Side-chain edits in a minibinder against a DUF1488 domain-containing protein

The target was a DUF1488 domain-containing protein from Pseudomonadota.

Target sequence: MQFNESHEGDYRIYVGAVESTRGDGYIAAMVVKRMQGGAIDAGVAFRDDSLACGYRWPSADEALQYAMNRARELIRKRSPALTC

Starting binder sequence: SNYLTLTFRGKIIPLPRSKDLLKFFVETIERVYAKEAEENGLSEEDKREIRSVIEEVKEEIKRMQ

Folding the sequences together gives this model.
């Protein structure tokens, strides 16, 4: 399993690639948090523990890349999926 | 040294240095493997290893005070 973090605008992005216990690849997970004042967590704006309807990626890097790209897309488009 | 690692399912997993990323790690593992258990079932060995990893990361978070 592998994890990463980044930021975009007023948001902190957390992504994870978790090995399926079935050995059929990696599960991609993501959390986007709104950062008040740059350092204060104002809340979870978005969470998905199994991105792309439960798809399994063949590698951790692919799962993390998908999760990160999805998070940035949500933020850049100001998606209504972001609750704050 | 300055690195922290776990062993899970025979693999070495490097732990991030960020307290917030470690909290995300715990929350994500708990949620993802709860769904795996519901949909596919988990062996007793998998359940034990998952719980052990979660506890170890929670202890590291406490040390980061």
């Amino acid at each position: 399993m592998q994890f990463n973090e980044s930021h975009e605008g007023d948001y902190r992005i957390y992504v994870g690639a978790v090995e399926s216990t079935r050995g059929d690849g990696y599960i991609a997970a993501m959390v986007v948090k709104r950062m008040q004042g740059g350092a204060i967590d104002a809340g979870v704006a978005f969470r998905d523990d199994s991105l792309a309807c439960g798809y399994r990626w063949p590698s951790a890097d692919e799962a993390l890349q998908y999760a990160m790209n999805r998070a940035r897309e949500l933020i850049r488009k100001r998606s209504p999926a972001l609750t704050c | 040294s300055n690195y922290l690692t776990l062993t899970f399912r025979g693999k070495i997993i490097p732990l991030p240095r960020s307290k917030d990323l470690l909290k995300f790690f715990v929350e994500t593992i708990e949620r993802v493997y709860a769904k795996e258990a519901e949909e596919n079932g988990l062996s007793e060995e998998d359940k034990r290893e998952i719980r052990s990893v979660i506890e170890e990361v929670k202890e590291e978070i406490k040390r980061m005070q």

All structures and binding outcomes were computed, with no experimental measurements behind them.

1. The starting binder, as the first template, received Lys35Arg+Glu36Leu+Asp46Glu. Glu36 had hydrogen-bonded to target Thr21, touched Ile27 and paired with Arg56; Asp46 had grazed target Thr21, and Lys35 had lacked a steady partner. The predicted effect was neither stronger nor weaker binding, so the template stayed. Leu36 kept only target Ile27, but new bonds from Arg35 to target Asp49 and Ser50, and from Glu46 to target Arg22, may have compensated.

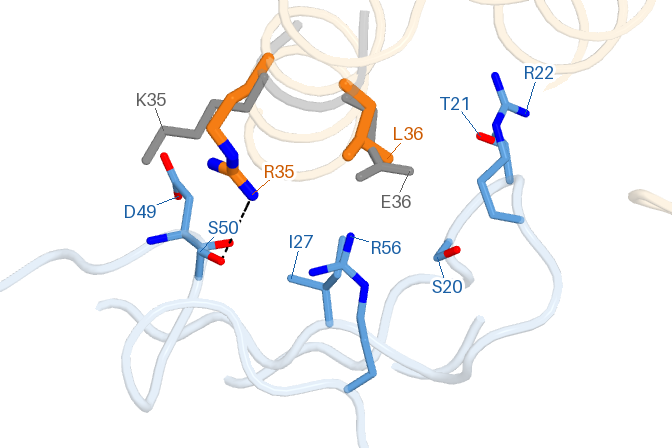
Glu36Leu+Lys35Arg (old side chains gray, new orange) with target Thr21, Ile27, Asp49 and Arg56 (blue). Here and below, any dashes link polar atoms that lie close in one sampled model; the text counts only contacts that most of the models share.

2. Tyr33Leu+Asn40Gln replaced a tyrosine that lay against target Val18 and Thr21 and bonded to the Glu19 backbone, and an asparagine touching target Arg22. With these edits present, the binder's hold was predicted to loosen greatly. Gln40 hydrogen-bonded to target Thr21 and Arg22, but Leu33 scarcely reached the target, suggesting that the lost ring and hydroxyl mattered more.

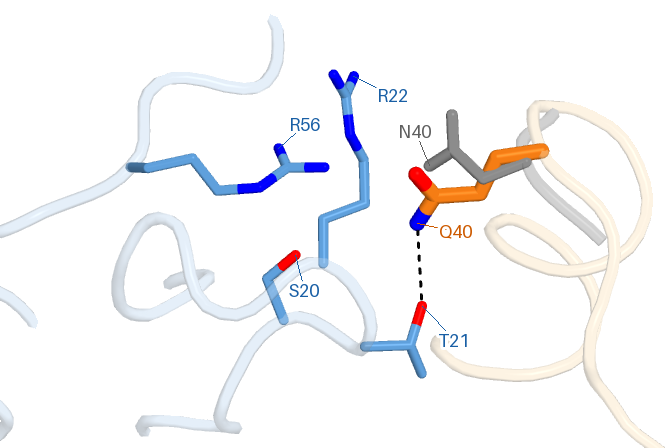
Asn40Gln with target Thr21 and Arg22.

3. Ile13Ser+Glu27Asp+Glu36Arg changed the respective partners of target Met1, Arg47, and the Thr21, Ile27 and Arg56 patch. Versus the template, this variant was predicted to bind about equally well. Ser13 bonded to the target Met1 backbone, and Asp27 preserved the salt bridge. Arg36 sat near the like charges of target Arg22 and Arg56, a cost perhaps offset by new packing elsewhere.

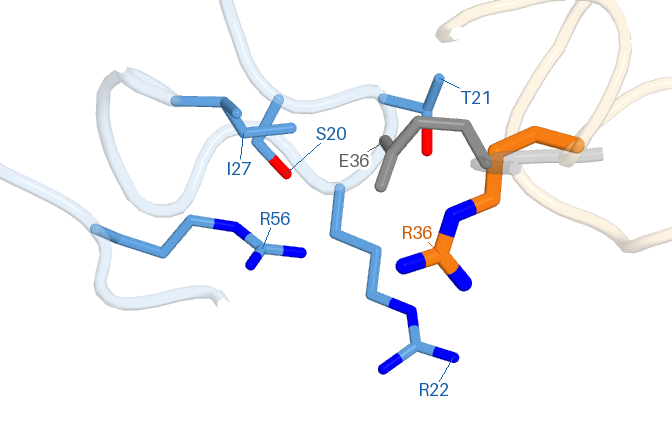
Glu36Arg with target Thr21, Arg22 and Arg56.

4. Phe24His+Ile29Leu+Glu36Asn altered the ring resting on target Phe3, Tyr14, Val15, Gly16 and Val31, along with partners of target Met1 and Arg56. The computed verdict was greatly reduced binding. The variant could not be placed reliably on the target. A smaller, polar ring plausibly suited that hydrophobic patch poorly, although Phe24His was not tested alone.

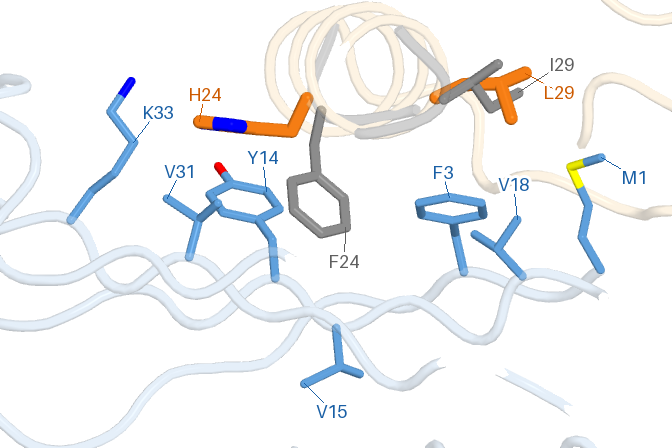
Phe24His+Ile29Leu with target Met1, Phe3, Tyr14 and Val31.

5. Ser18His+Glu36Tyr replaced a serine hydrogen-bonded to target Glu5 and the glutamate paired with target Arg56. In the model, the edits appeared to impair binding. Both new residues hydrogen-bonded to those same partners, but the salt bridge was gone, and binder Leu21 traded target Phe3, Asn4 and Glu5 for Tyr14. Either change might have contributed.

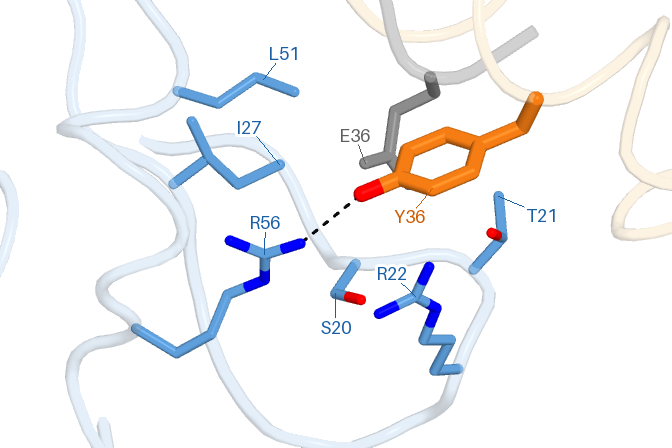
Glu36Tyr with target Thr21, Ile27 and Arg56.

6. Arg9Ala+Leu21Glu removed an arginine brushing target Thr21 and a leucine covering target Phe3, Asn4 and Glu5. When introduced, the pair severely impaired predicted binding. Ala9 made no lasting contact, while Glu21 kept target Phe3 but lay near Glu5, which lost its bond to binder Ser18. Repulsion between the carboxylates was a likely cause.

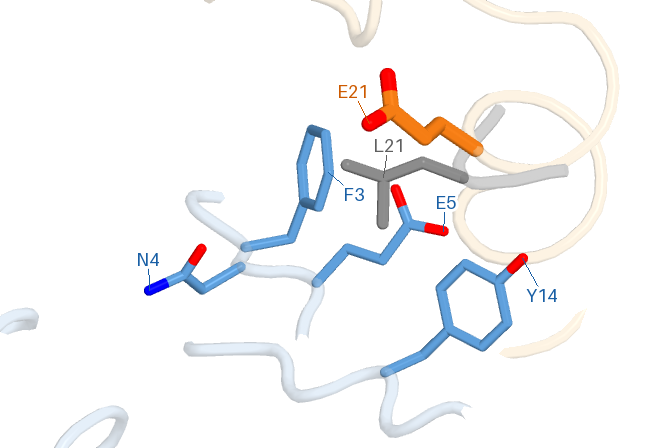
Leu21Glu with target Phe3, Asn4 and Glu5.

7. Leu21Gln+Phe25Tyr+Glu36Tyr changed that same leucine, a phenylalanine against target Met1 and Phe3, and the partner of target Arg56. The expected effect was much weaker binding. No dependable bound arrangement emerged. Added polarity around target Phe3 may have been costly, though the edits could not be separated.

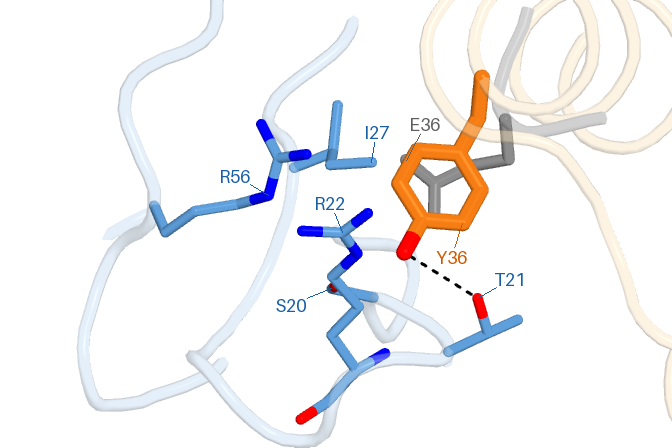
Glu36Tyr with target Thr21, Arg22 and Arg56.

8. Thr28Ile alone replaced a small residue touching target Phe3. With this edit present, the binder's hold was predicted to loosen. Ile28 met target Ala29 instead, and binder Ser18 and Leu21 lost contacts along target Phe3 to Glu5. The larger side chain may have displaced the helix, outweighing any benefit from hydrophobicity.

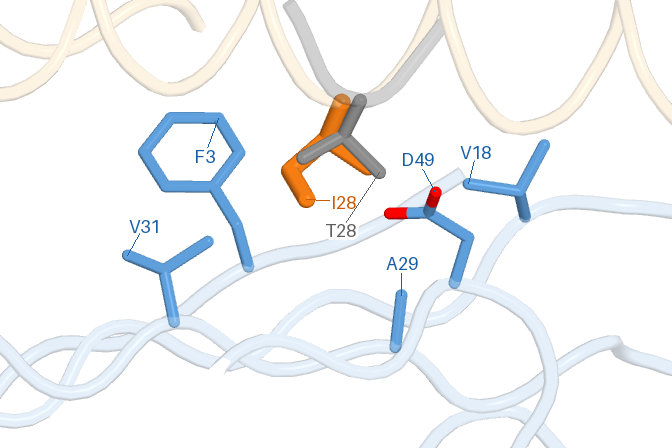
Thr28Ile with target Phe3 and Ala29.

9. Lys35Arg alone exchanged a lysine that had no consistent target contact. Against the template, still the starting binder, the variant was modelled as an about equally good binder. Arg35 rested on target Asp49 without a salt bridge, which presumably added little.

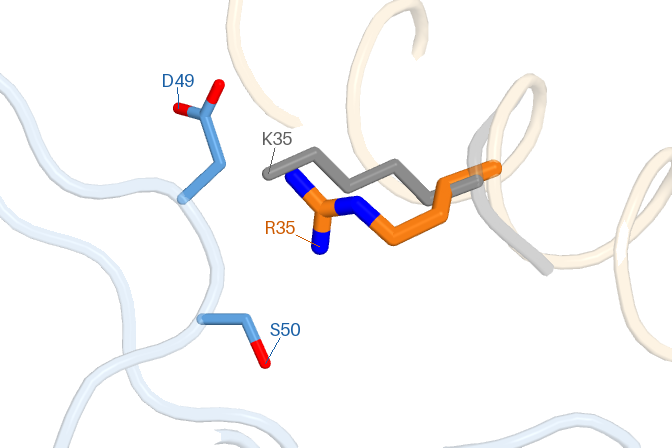
Lys35Arg with target Asp49 and Ser50.

10. Leu21His+Glu36Leu+Asn40Tyr changed residues facing three target sites: Phe3 to Glu5; Thr21, Ile27 and Arg56; and Arg22. The computed verdict was improved binding, and the variant became the template. His21 kept the leucine's contacts, reached target Tyr14 and hydrogen-bonded to Glu5. Leu36 lay against target Ser20 and Ile27, while Tyr40 touched target Arg22 and bonded to the Ser20 backbone. Binder Arg9 and Asp20 gained salt bridges to target Glu19 and Lys33, respectively. Rings that both packed and hydrogen-bonded probably helped, although no single edit could be credited.

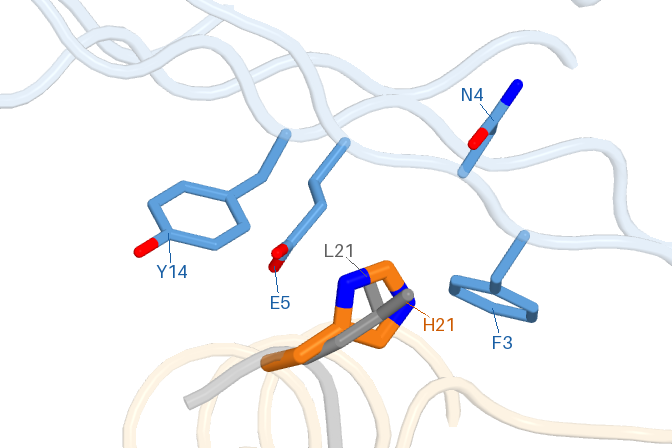
Leu21His with target Phe3, Glu5 and Tyr14.

11. Lys35Arg recurred on the new template, where the lysine touched target Ala52. The edit appeared to improve modelled binding and was carried forward. Arg35 now formed a salt bridge with target Asp49 and bonded to its backbone. Since the same edit had been neutral earlier, its value seemingly depended on how the surrounding interface positioned the guanidinium group.

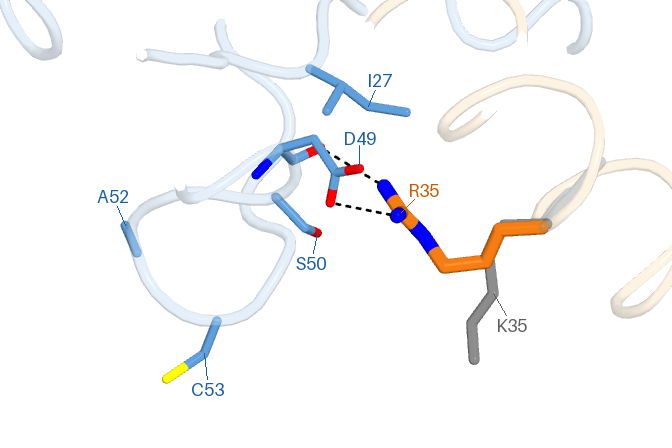
Lys35Arg with target Asp49 and Ala52.

12. Phe24Arg+Ile29Phe replaced the ring spanning target Phe3, Tyr14 to Gly16, Met30 and Val31, and an isoleucine against target Met1, Phe3 and Val18. Once introduced, the edits sharply impaired predicted binding. The complex was too uncertain to assign contacts. A charge on the nonpolar patch, crowding at binder position 29, or both could have been responsible.

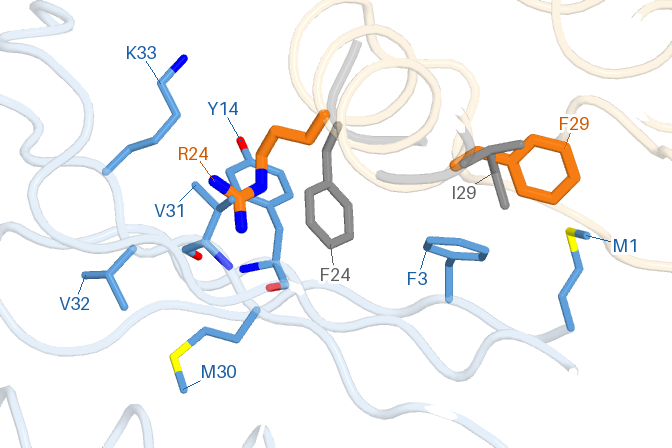
Phe24Arg+Ile29Phe, laid onto the template's pose, with target Met1, Phe3, Tyr14 and Val31.

13. Pro16Arg+Ile29Met changed a proline without a steady partner and that same isoleucine. The predicted effect was stronger binding, and this variant became the template. Arg16 packed against target Glu5, whereas Met29 retained only target Met1. A positive charge near the glutamate may have helped, but no salt bridge formed there and some packing was lost, so the contacts explained the gain only partly.

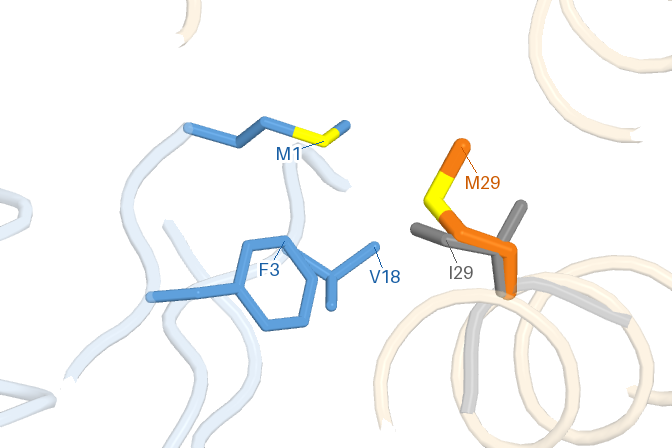
Ile29Met with target Met1, Phe3 and Val18.

14. Thr28Val+Asp46Gln replaced residues touching target Phe3 and Thr21, respectively. With both present, the binder's hold was expected to loosen. Val28 kept target Phe3 and added Ala29, while Gln46 only skimmed target Thr21. Because valine is about the size of threonine, a lost hydroxyl might explain both this result and Thr28Ile, though Asp46Gln could also have contributed.

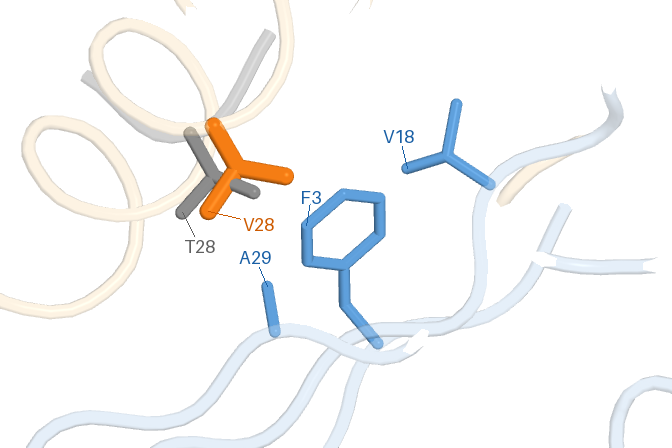
Thr28Val with target Phe3, Val18 and Ala29.

15. His21Leu+Arg35Lys+Tyr40Asn restored starting residues at positions bonded to target Glu5, Asp49 and Ser20, respectively. Versus the template, the variant was predicted to be the weaker binder. Leu21 still packed but lacked the hydrogen bond, Lys35 merely grazed target Cys53, and Asn40 had no stable partner. This supported a collective role for the lost polar bonds.

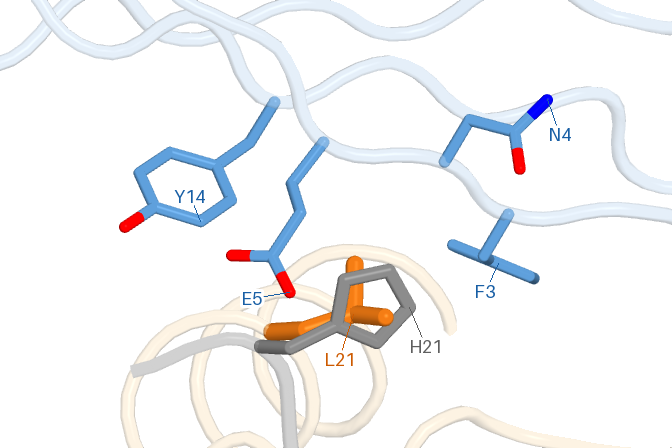
His21Leu with target Phe3, Glu5 and Tyr14.

16. Phe8Trp+Phe24Pro+Leu36Glu altered residues resting on target Met1, the patch around Tyr14, and Ser20 with Ile27. The computed verdict was drastically reduced binding. No trustworthy pose was obtained. Proline removed the aromatic ring and may also have distorted the helix, although the other edits could have shared the blame.

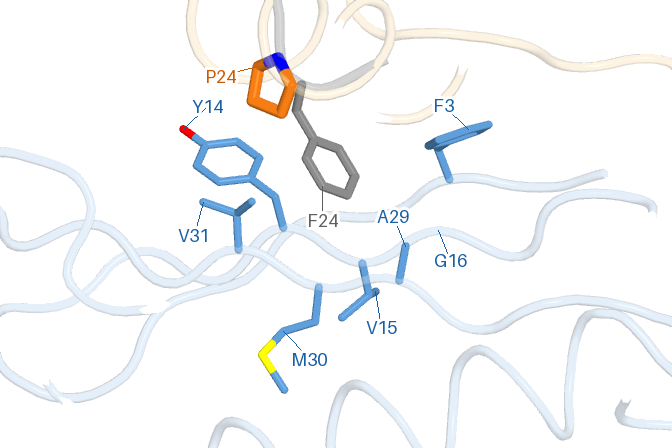
Phe24Pro, laid onto the template's pose, with target Phe3, Tyr14 and Val31.

17. Ile12Thr+Pro14Val+Glu55Arg changed residues in the binder's second strand and second helix, none in steady contact with the target. The edits appeared to have essentially no effect on predicted binding and were not kept. The replacements also stayed clear of the target, which probably explained the tolerance.

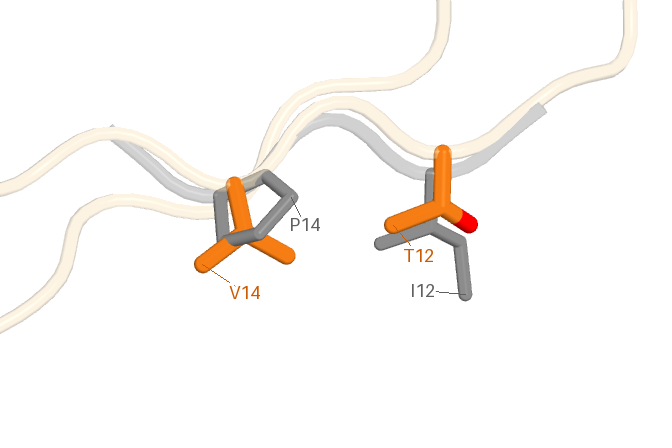
Ile12Thr+Pro14Val, with no target residue near enough to be drawn.

18. His21Glu+Thr28Trp replaced the histidine bonded to target Glu5 and the threonine against target Phe3. When introduced, the pair greatly impaired predicted binding. The binder's placement was unresolved, but repulsion from target Glu5 and excessive bulk at binder position 28 were both consistent with earlier variants.

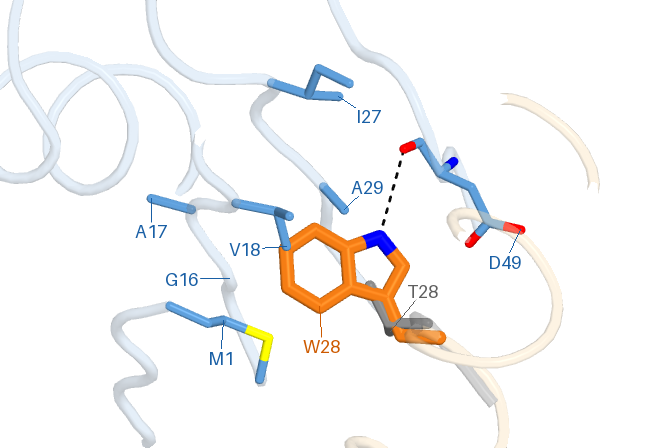
Thr28Trp with target Gly16, Val18 and Ala29.

The best design overall was variant 13, which carried Pro16Arg+Leu21His+Ile29Met+Lys35Arg+Glu36Leu+Asn40Tyr. Its interface was modelled with confidence, and it was predicted to bind far better than the starting binder.

Final binder sequence: SNYLTLTFRGKIIPLRRSKDHLKFFVETMERVYARLAEEYGLSEEDKREIRSVIEEVKEEIKRMQ

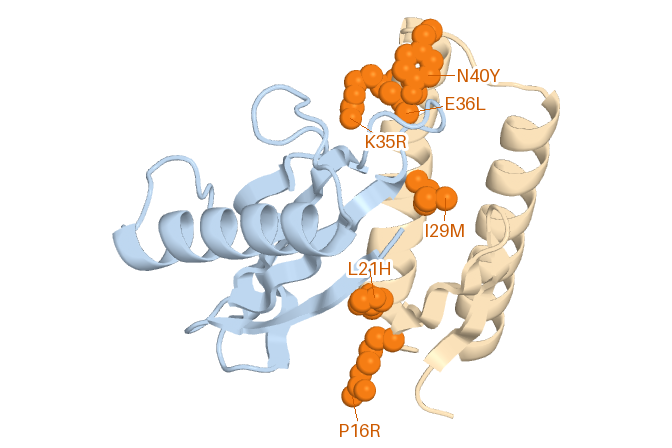
The final complex, with the target pale blue, the binder pale orange and side chains differing from the start as orange spheres.

The predictions favored a binder whose first helix laid nonpolar side chains across the target's strands. Binder Phe24 covered the patch around target Phe3, Tyr14 and Val31, and every variant replacing it fared much worse, though always with other edits present. Binder Leu15, Phe25 and the small, hydroxyl-bearing Thr28 surrounded target Phe3, while binder Phe8, Ile13 and Met29 gathered around target Met1. Binder Val32 and Leu36 extended this packing to target Val18 and Ile27.

Around that core, the predictions favored rings that could also hydrogen-bond: binder His21 to target Glu5, and binder Tyr33 and Tyr40 to the target backbone at Glu19 and Ser20. Complementary charges completed the interface, with arginines at binder positions 31 and 35 facing target Asp49 and an acid at binder position 27 facing target Arg47. They disfavored glutamate or glutamine at binder position 21, larger or purely nonpolar residues at 28, and loss of the aromatic side chains at 24 and 33, although among these only Thr28Ile was examined in isolation.